Minibinder design against a Bet v I/Major latex protein domain-containing protein from Araceae

The binder covers a surface of this Araceae protein made of a helix near the C-terminus, rich in small side chains, and neighbouring loops that mix hydrophobic and acidic residues. The binder has 86 residues, and the longer stretch of contact runs along its second helix. All structures and changes in binding described here are computational predictions, not observations.

Target sequence: MPIFTEEFTSKVAPSKLFQAGAVDSHNLIPKLMPEAVSSATLLVGDGGVGTVKLFKFTDVVPYDSLKERVELLDKENLEYTHSWIEGGLLGAKLQSATYNIKIHPGADGGSVIKITVDYQPKPGAELTEADINADKEESYGVFQAVEAYLLANPGVYAA

Starting binder: SDELLAEIRFLERMQAIFDQLVAGQLEELKAAKKNGASPELIDRIRAILRALLSVRRPIDFALMIARAEYRRRRSSGRRRSRRRRR

Mutations are always in the binder, and residues on the other side are marked as the target's. The starting design is the first running best.

1. M64F and A68M enlarge side chains on helix 2, where Met64 rests against target Ala148, Tyr149 and Ala152, and Ala68 against target Ala152. The variant scores far below the start and has no reliable predicted placement. The added bulk may keep the two helices from lying close together.

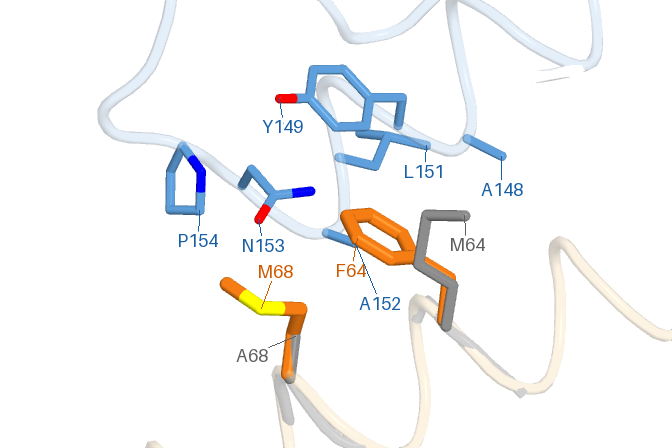
M64F and A68M overlaid on the earlier pose near target Ala148, Tyr149 and Ala152, with old side chains gray, new ones orange and target residues blue. Dashes in these pictures mark polar contacts in a single prediction; the text counts only contacts that most of the models share.

2. L29F replaces a helix 1 leucine lying against target Asp59, and S54K a helix 2 serine with no lasting contact. The pair scores above the start and becomes the running best. Phe29 stays against target Asp59, and Lys54 grazes target Glu137. Arg50 now lies on target Val60 and Pro62 and forms a salt bridge with target Glu138, while Met64 leaves target Tyr149. Arg50's new role may explain the gain, though neither mutation can be credited alone.

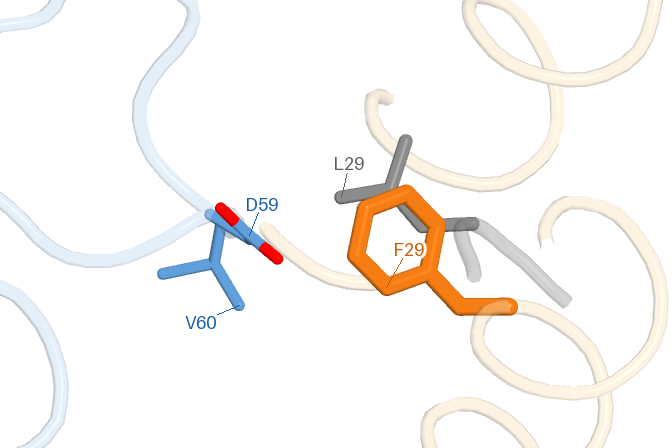
L29F beside target Asp59 and Val60.

3. K54E reverses the charge that grazes target Glu137, and F61Y adds a hydroxyl to the ring lying on target Gln144, Ala145 and Ala148. This variant scores below the running best. Tyr61 keeps the same partners, but Glu54 makes no stable contact. Repulsion from the nearby target glutamates is plausible, although the hydroxyl could also contribute.

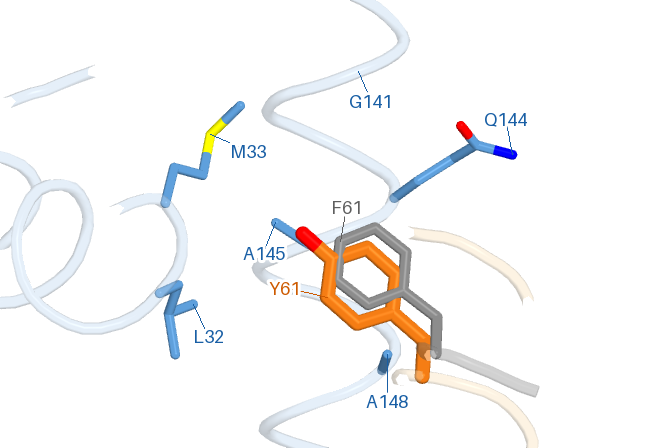
F61Y with target Gln144, Ala145 and Ala148.

4. R50A comes with R85D. Arg50 lies on target Val60 and Pro62, hydrogen-bonds to that valine's backbone and pairs with target Glu138, whereas Arg85 is away from the interface. The result scores below the running best. Neither new residue holds a contact, so the loss of Arg50's interactions is the likelier cause.

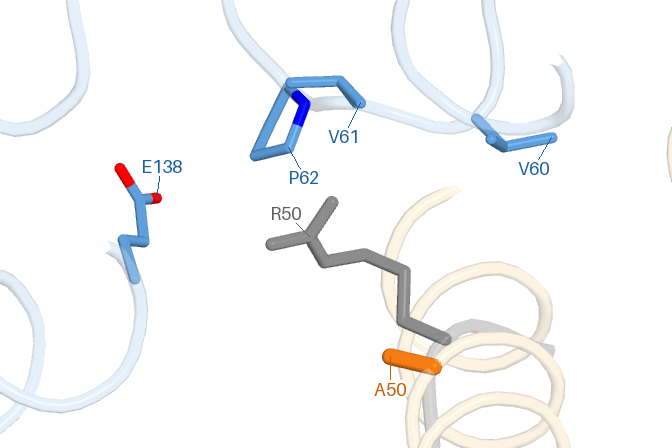
R50A facing target Val60, Pro62 and Glu138.

5. R46L, R50K, R57N and F61E all fall on helix 2. Arg46 hydrogen-bonds to the backbone of target Asp59 and, like Arg50, covers target Val60 and Pro62. Arg50 also reaches target Glu138, Arg57 touches target Met33, and Phe61 lies on the target helix. Together they score far below the running best, leaving the binding mode uncertain. Removing so many arginines from an acidic surface may be responsible, but the effects cannot be separated.

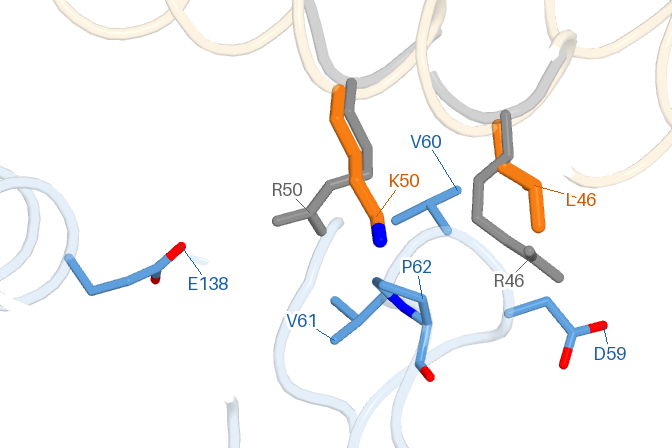
R46L and R50K overlaid on the earlier pose by target Asp59, Val60, Pro62 and Glu138.

6. L53W and R57I alter the middle of helix 2, where Leu53 contacts target Glu35 and Val60, and Arg57 contacts target Met33. The variant scores far below the running best. Trp53 retains only target Glu35, Ile57 has no lasting partner, and Arg50 loses its packing on target Val60 and its salt bridge to target Glu138. The large indole may push the helix out of position, while isoleucine lacks arginine's reach and charge.

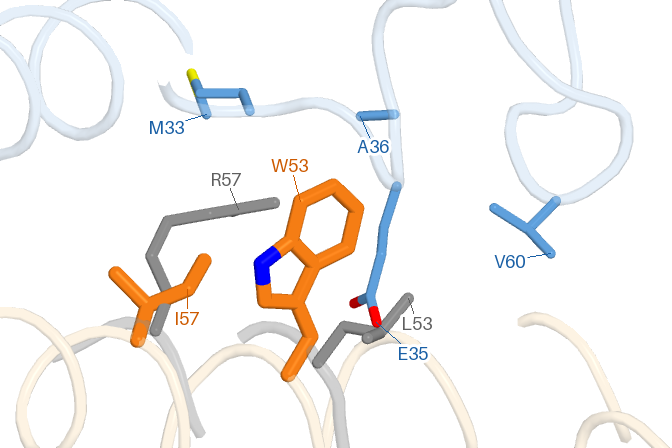
L53W and R57I near target Met33, Glu35 and Val60.

7. F61E alone puts an acid in place of the ring on target Gln144, Ala145 and Ala148. It scores above the running best and is carried forward. Glu61 packs only against target Ala148, so the contacts do not explain the gain. A flexible, polar side chain may suit the site, or its charge may complement the binder's own arginines. F61E by itself is thus unlikely to account for variant 5.

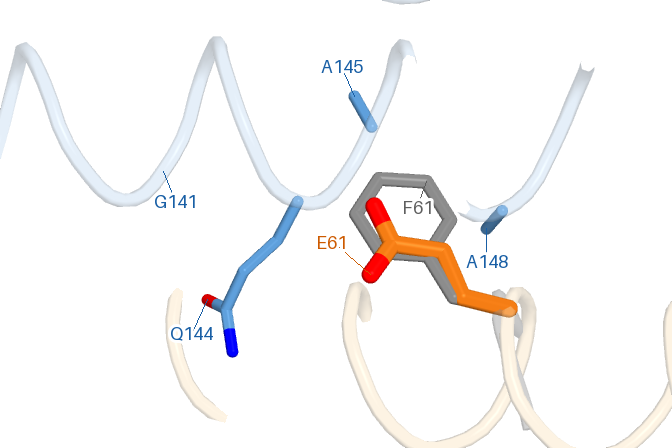
F61E with target Gln144, Ala145 and Ala148.

8. L53V shortens the leucine resting on target Glu35. This single mutation scores far below the running best, and the complex can no longer be modelled with confidence. Valine has less reach and is less suited to helices, so leucine's shape probably matters more than hydrophobicity alone.

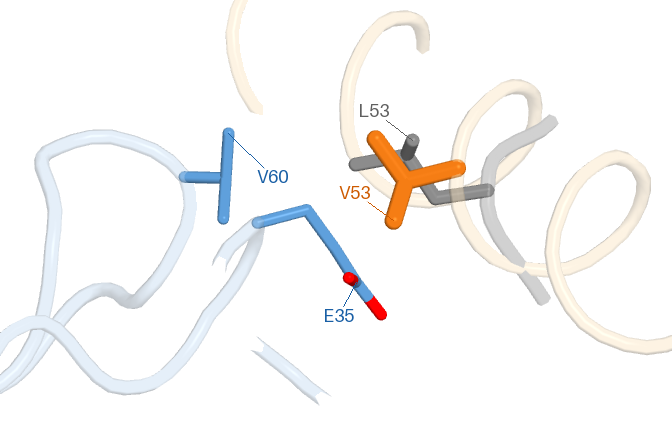
L53V near target Glu35 and Val60.

9. F29N, R46E, L53M and A68V span the interface. Phe29 lies on target Asp59 and Val60, Arg46 grips the same loop, Leu53 meets target Glu35, and Ala68 meets target Ala152. The combination scores far below the running best, with no dependable pose. An acid at position 46, close to target Asp59, is one suspect among several.

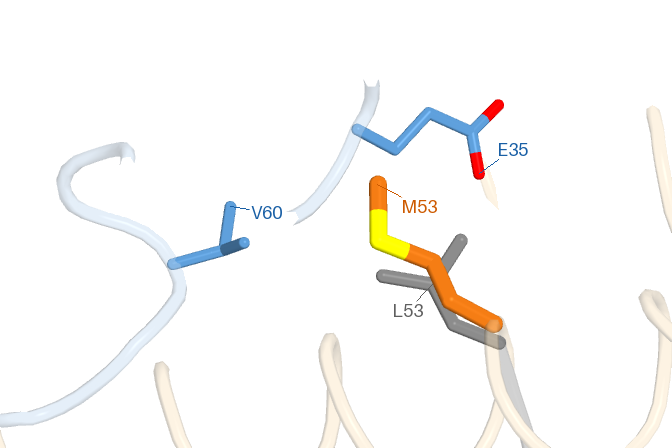
L53M overlaid on the earlier pose near target Glu35 and Val60.

10. R50Y replaces the arginine that covers target Val60 and Pro62 and pairs with target Glu138, while A51Q changes its non-contacting neighbour. The variant scores about level with the running best and is not kept. Tyr50 hydrogen-bonds to target Glu138, Gln51 stays free, and Lys54 gains a salt bridge to target Glu137. These interactions may offset what the arginine supplied.

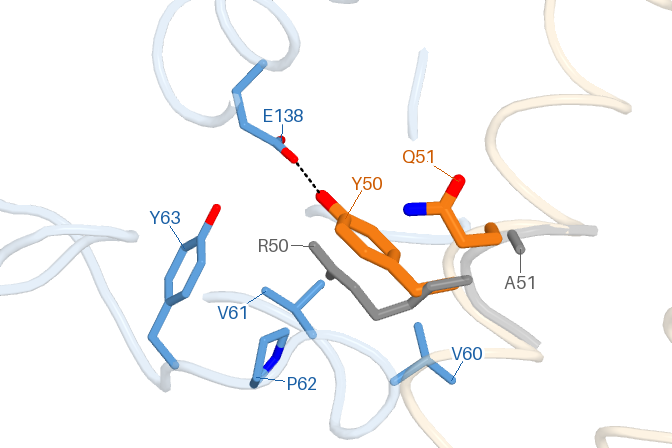
R50Y and A51Q near target Val60, Pro62 and Glu138.

11. I17K on helix 1 joins P58Q, I65V and R85G on helix 2. Of the old residues, only Ile65 touches the target, at Ala148 and Leu151. The set scores above the running best and replaces it. Val65 keeps both partners, Gln58 brushes target Gln144, and Lys17 and Gly85 make no stable contact. Removing a mid-helix proline may steady helix 2, but no mutation here is tested alone.

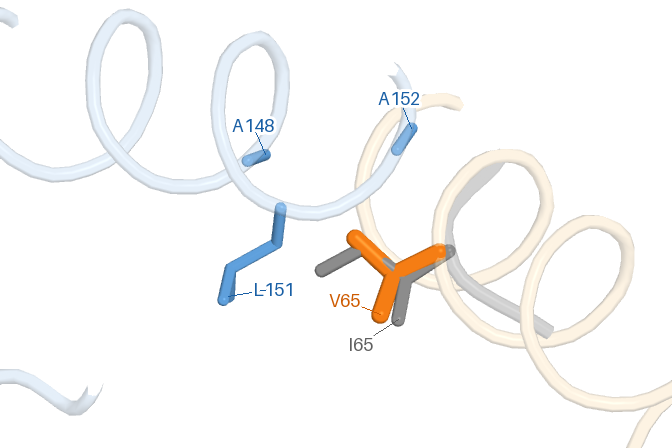
I65V with target Ala148, Leu151 and Ala152.

12. F29Y and R46E change residues on the target's Asp59 loop, while E61K and V65I change those on target Ala145, Ala148 and Leu151. This variant scores far below the running best and yields no trustworthy arrangement. As in variant 9, Glu46 may be repelled by target Asp59, though the charge reversal at position 61 could also matter.

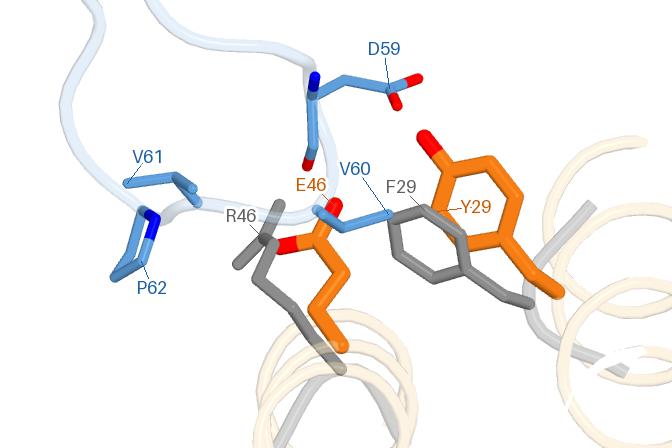
R46E and F29Y overlaid on the earlier pose by target Asp59, Val60 and Pro62.

13. F29L, R57E, M64F and A68M are combined. Phe29 rests on target Asp59 and Val60. Arg57 now touches target Met33, pairs with target Glu35 and hydrogen-bonds to the backbone of target Gly141. Met64 and Ala68 cover target Ala148 and Ala152. The outcome scores far below the running best, and its placement is unresolved. The bulky pair from variant 1 may be enough to explain this, and Glu57 would also face a like charge.

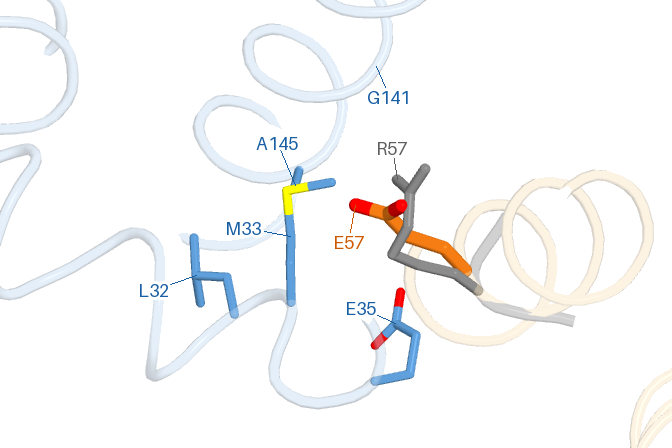
R57E overlaid on the earlier pose near target Met33, Glu35 and Gly141.

14. E28L, F29Y, Q58E and E61L involve both helices. Glu28 has no contact, Phe29 lies on target Asp59 and Val60, Gln58 brushes target Gln144, and Glu61 meets target Ala145 and Ala148. The variant scores below the running best. Leu28, Glu58 and Leu61 match their predecessors' contacts, while Tyr29 hydrogen-bonds to target Asp59 but leaves target Val60. Lys54 gains a salt bridge to target Glu138, and Arg57 packs on target Glu35. However, Arg46 loses its backbone hydrogen bond and Arg50 its packing on target Val60. The altered hold on that loop, or the loss of Glu61, may outweigh the additions.

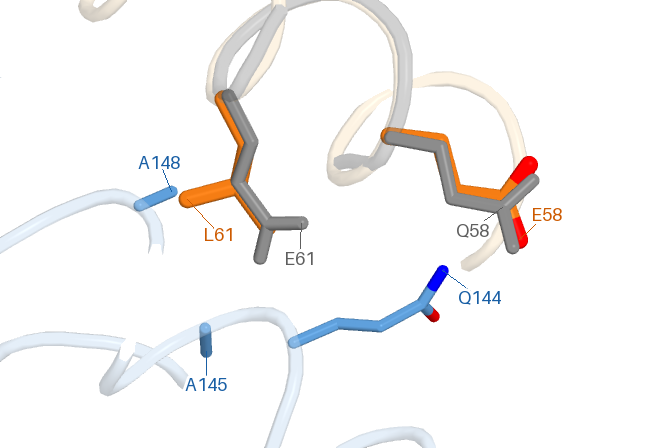
E61L and Q58E with target Gln144, Ala145 and Ala148.

15. F29K and L49K put charges where hydrophobic residues cover target Val60. They come with K54E, beside target Glu137, and E61M, on target Ala145 and Ala148. These mutations score far below the running best, without a credible docked structure. Losing the nonpolar cover over target Val60 is a possible cause, as is the acid at position 54.

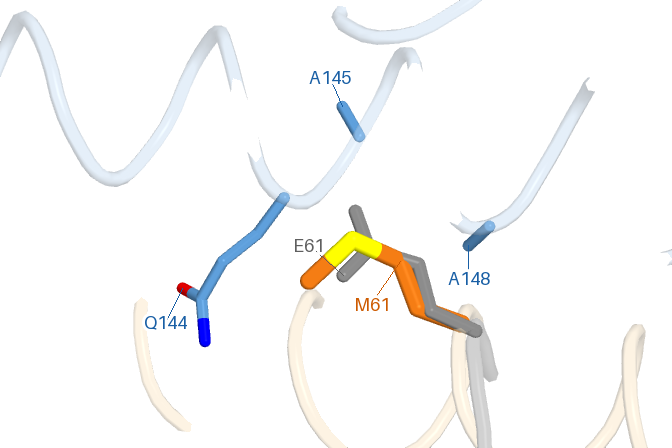
E61M overlaid on the earlier pose near target Gln144, Ala145 and Ala148.

The best design overall is variant 11, which carries I17K, L29F, S54K, P58Q, F61E, I65V and R85G. It scores far above the start, and its interface is predicted with confidence.

Final binder: SDELLAEIRFLERMQAKFDQLVAGQLEEFKAAKKNGASPELIDRIRAILRALLKVRRQIDEALMVARAEYRRRRSSGRRRSRRRGR

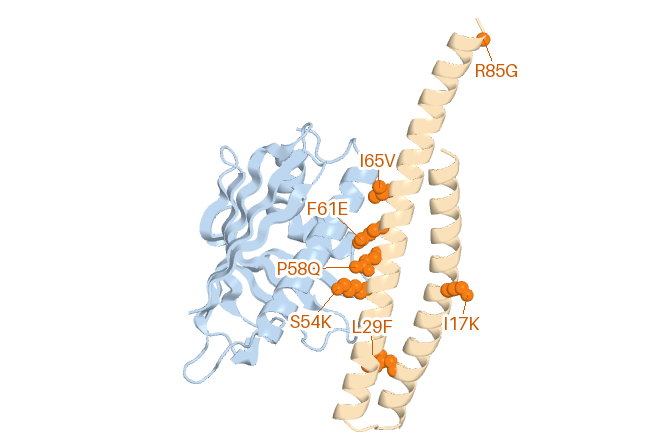
The final complex, with the target pale blue, the binder pale orange and side chains that differ from the start as orange spheres.

The predictions favor nonpolar cover on target Val60, from binder Phe29, Leu49 and Leu53, together with positive side chains facing the target's acids. Lys33 and Arg46 engage target Asp59, Arg57 pairs with target Glu35, and Arg50 pairs with target Glu138, where a hydrogen-bonding tyrosine may also serve. Along the target helix, they favor glutamate over phenylalanine at binder position 61, with Met64, Val65 and Ala68 fitting against target Ala148, Leu151 and Ala152. The clearest things to avoid are shortening Leu53 to valine and enlarging positions 64 and 68 together. Acids at positions 46, 54 and 57 and the loss of Arg50 to alanine also look unfavorable, though each is seen only alongside other mutations.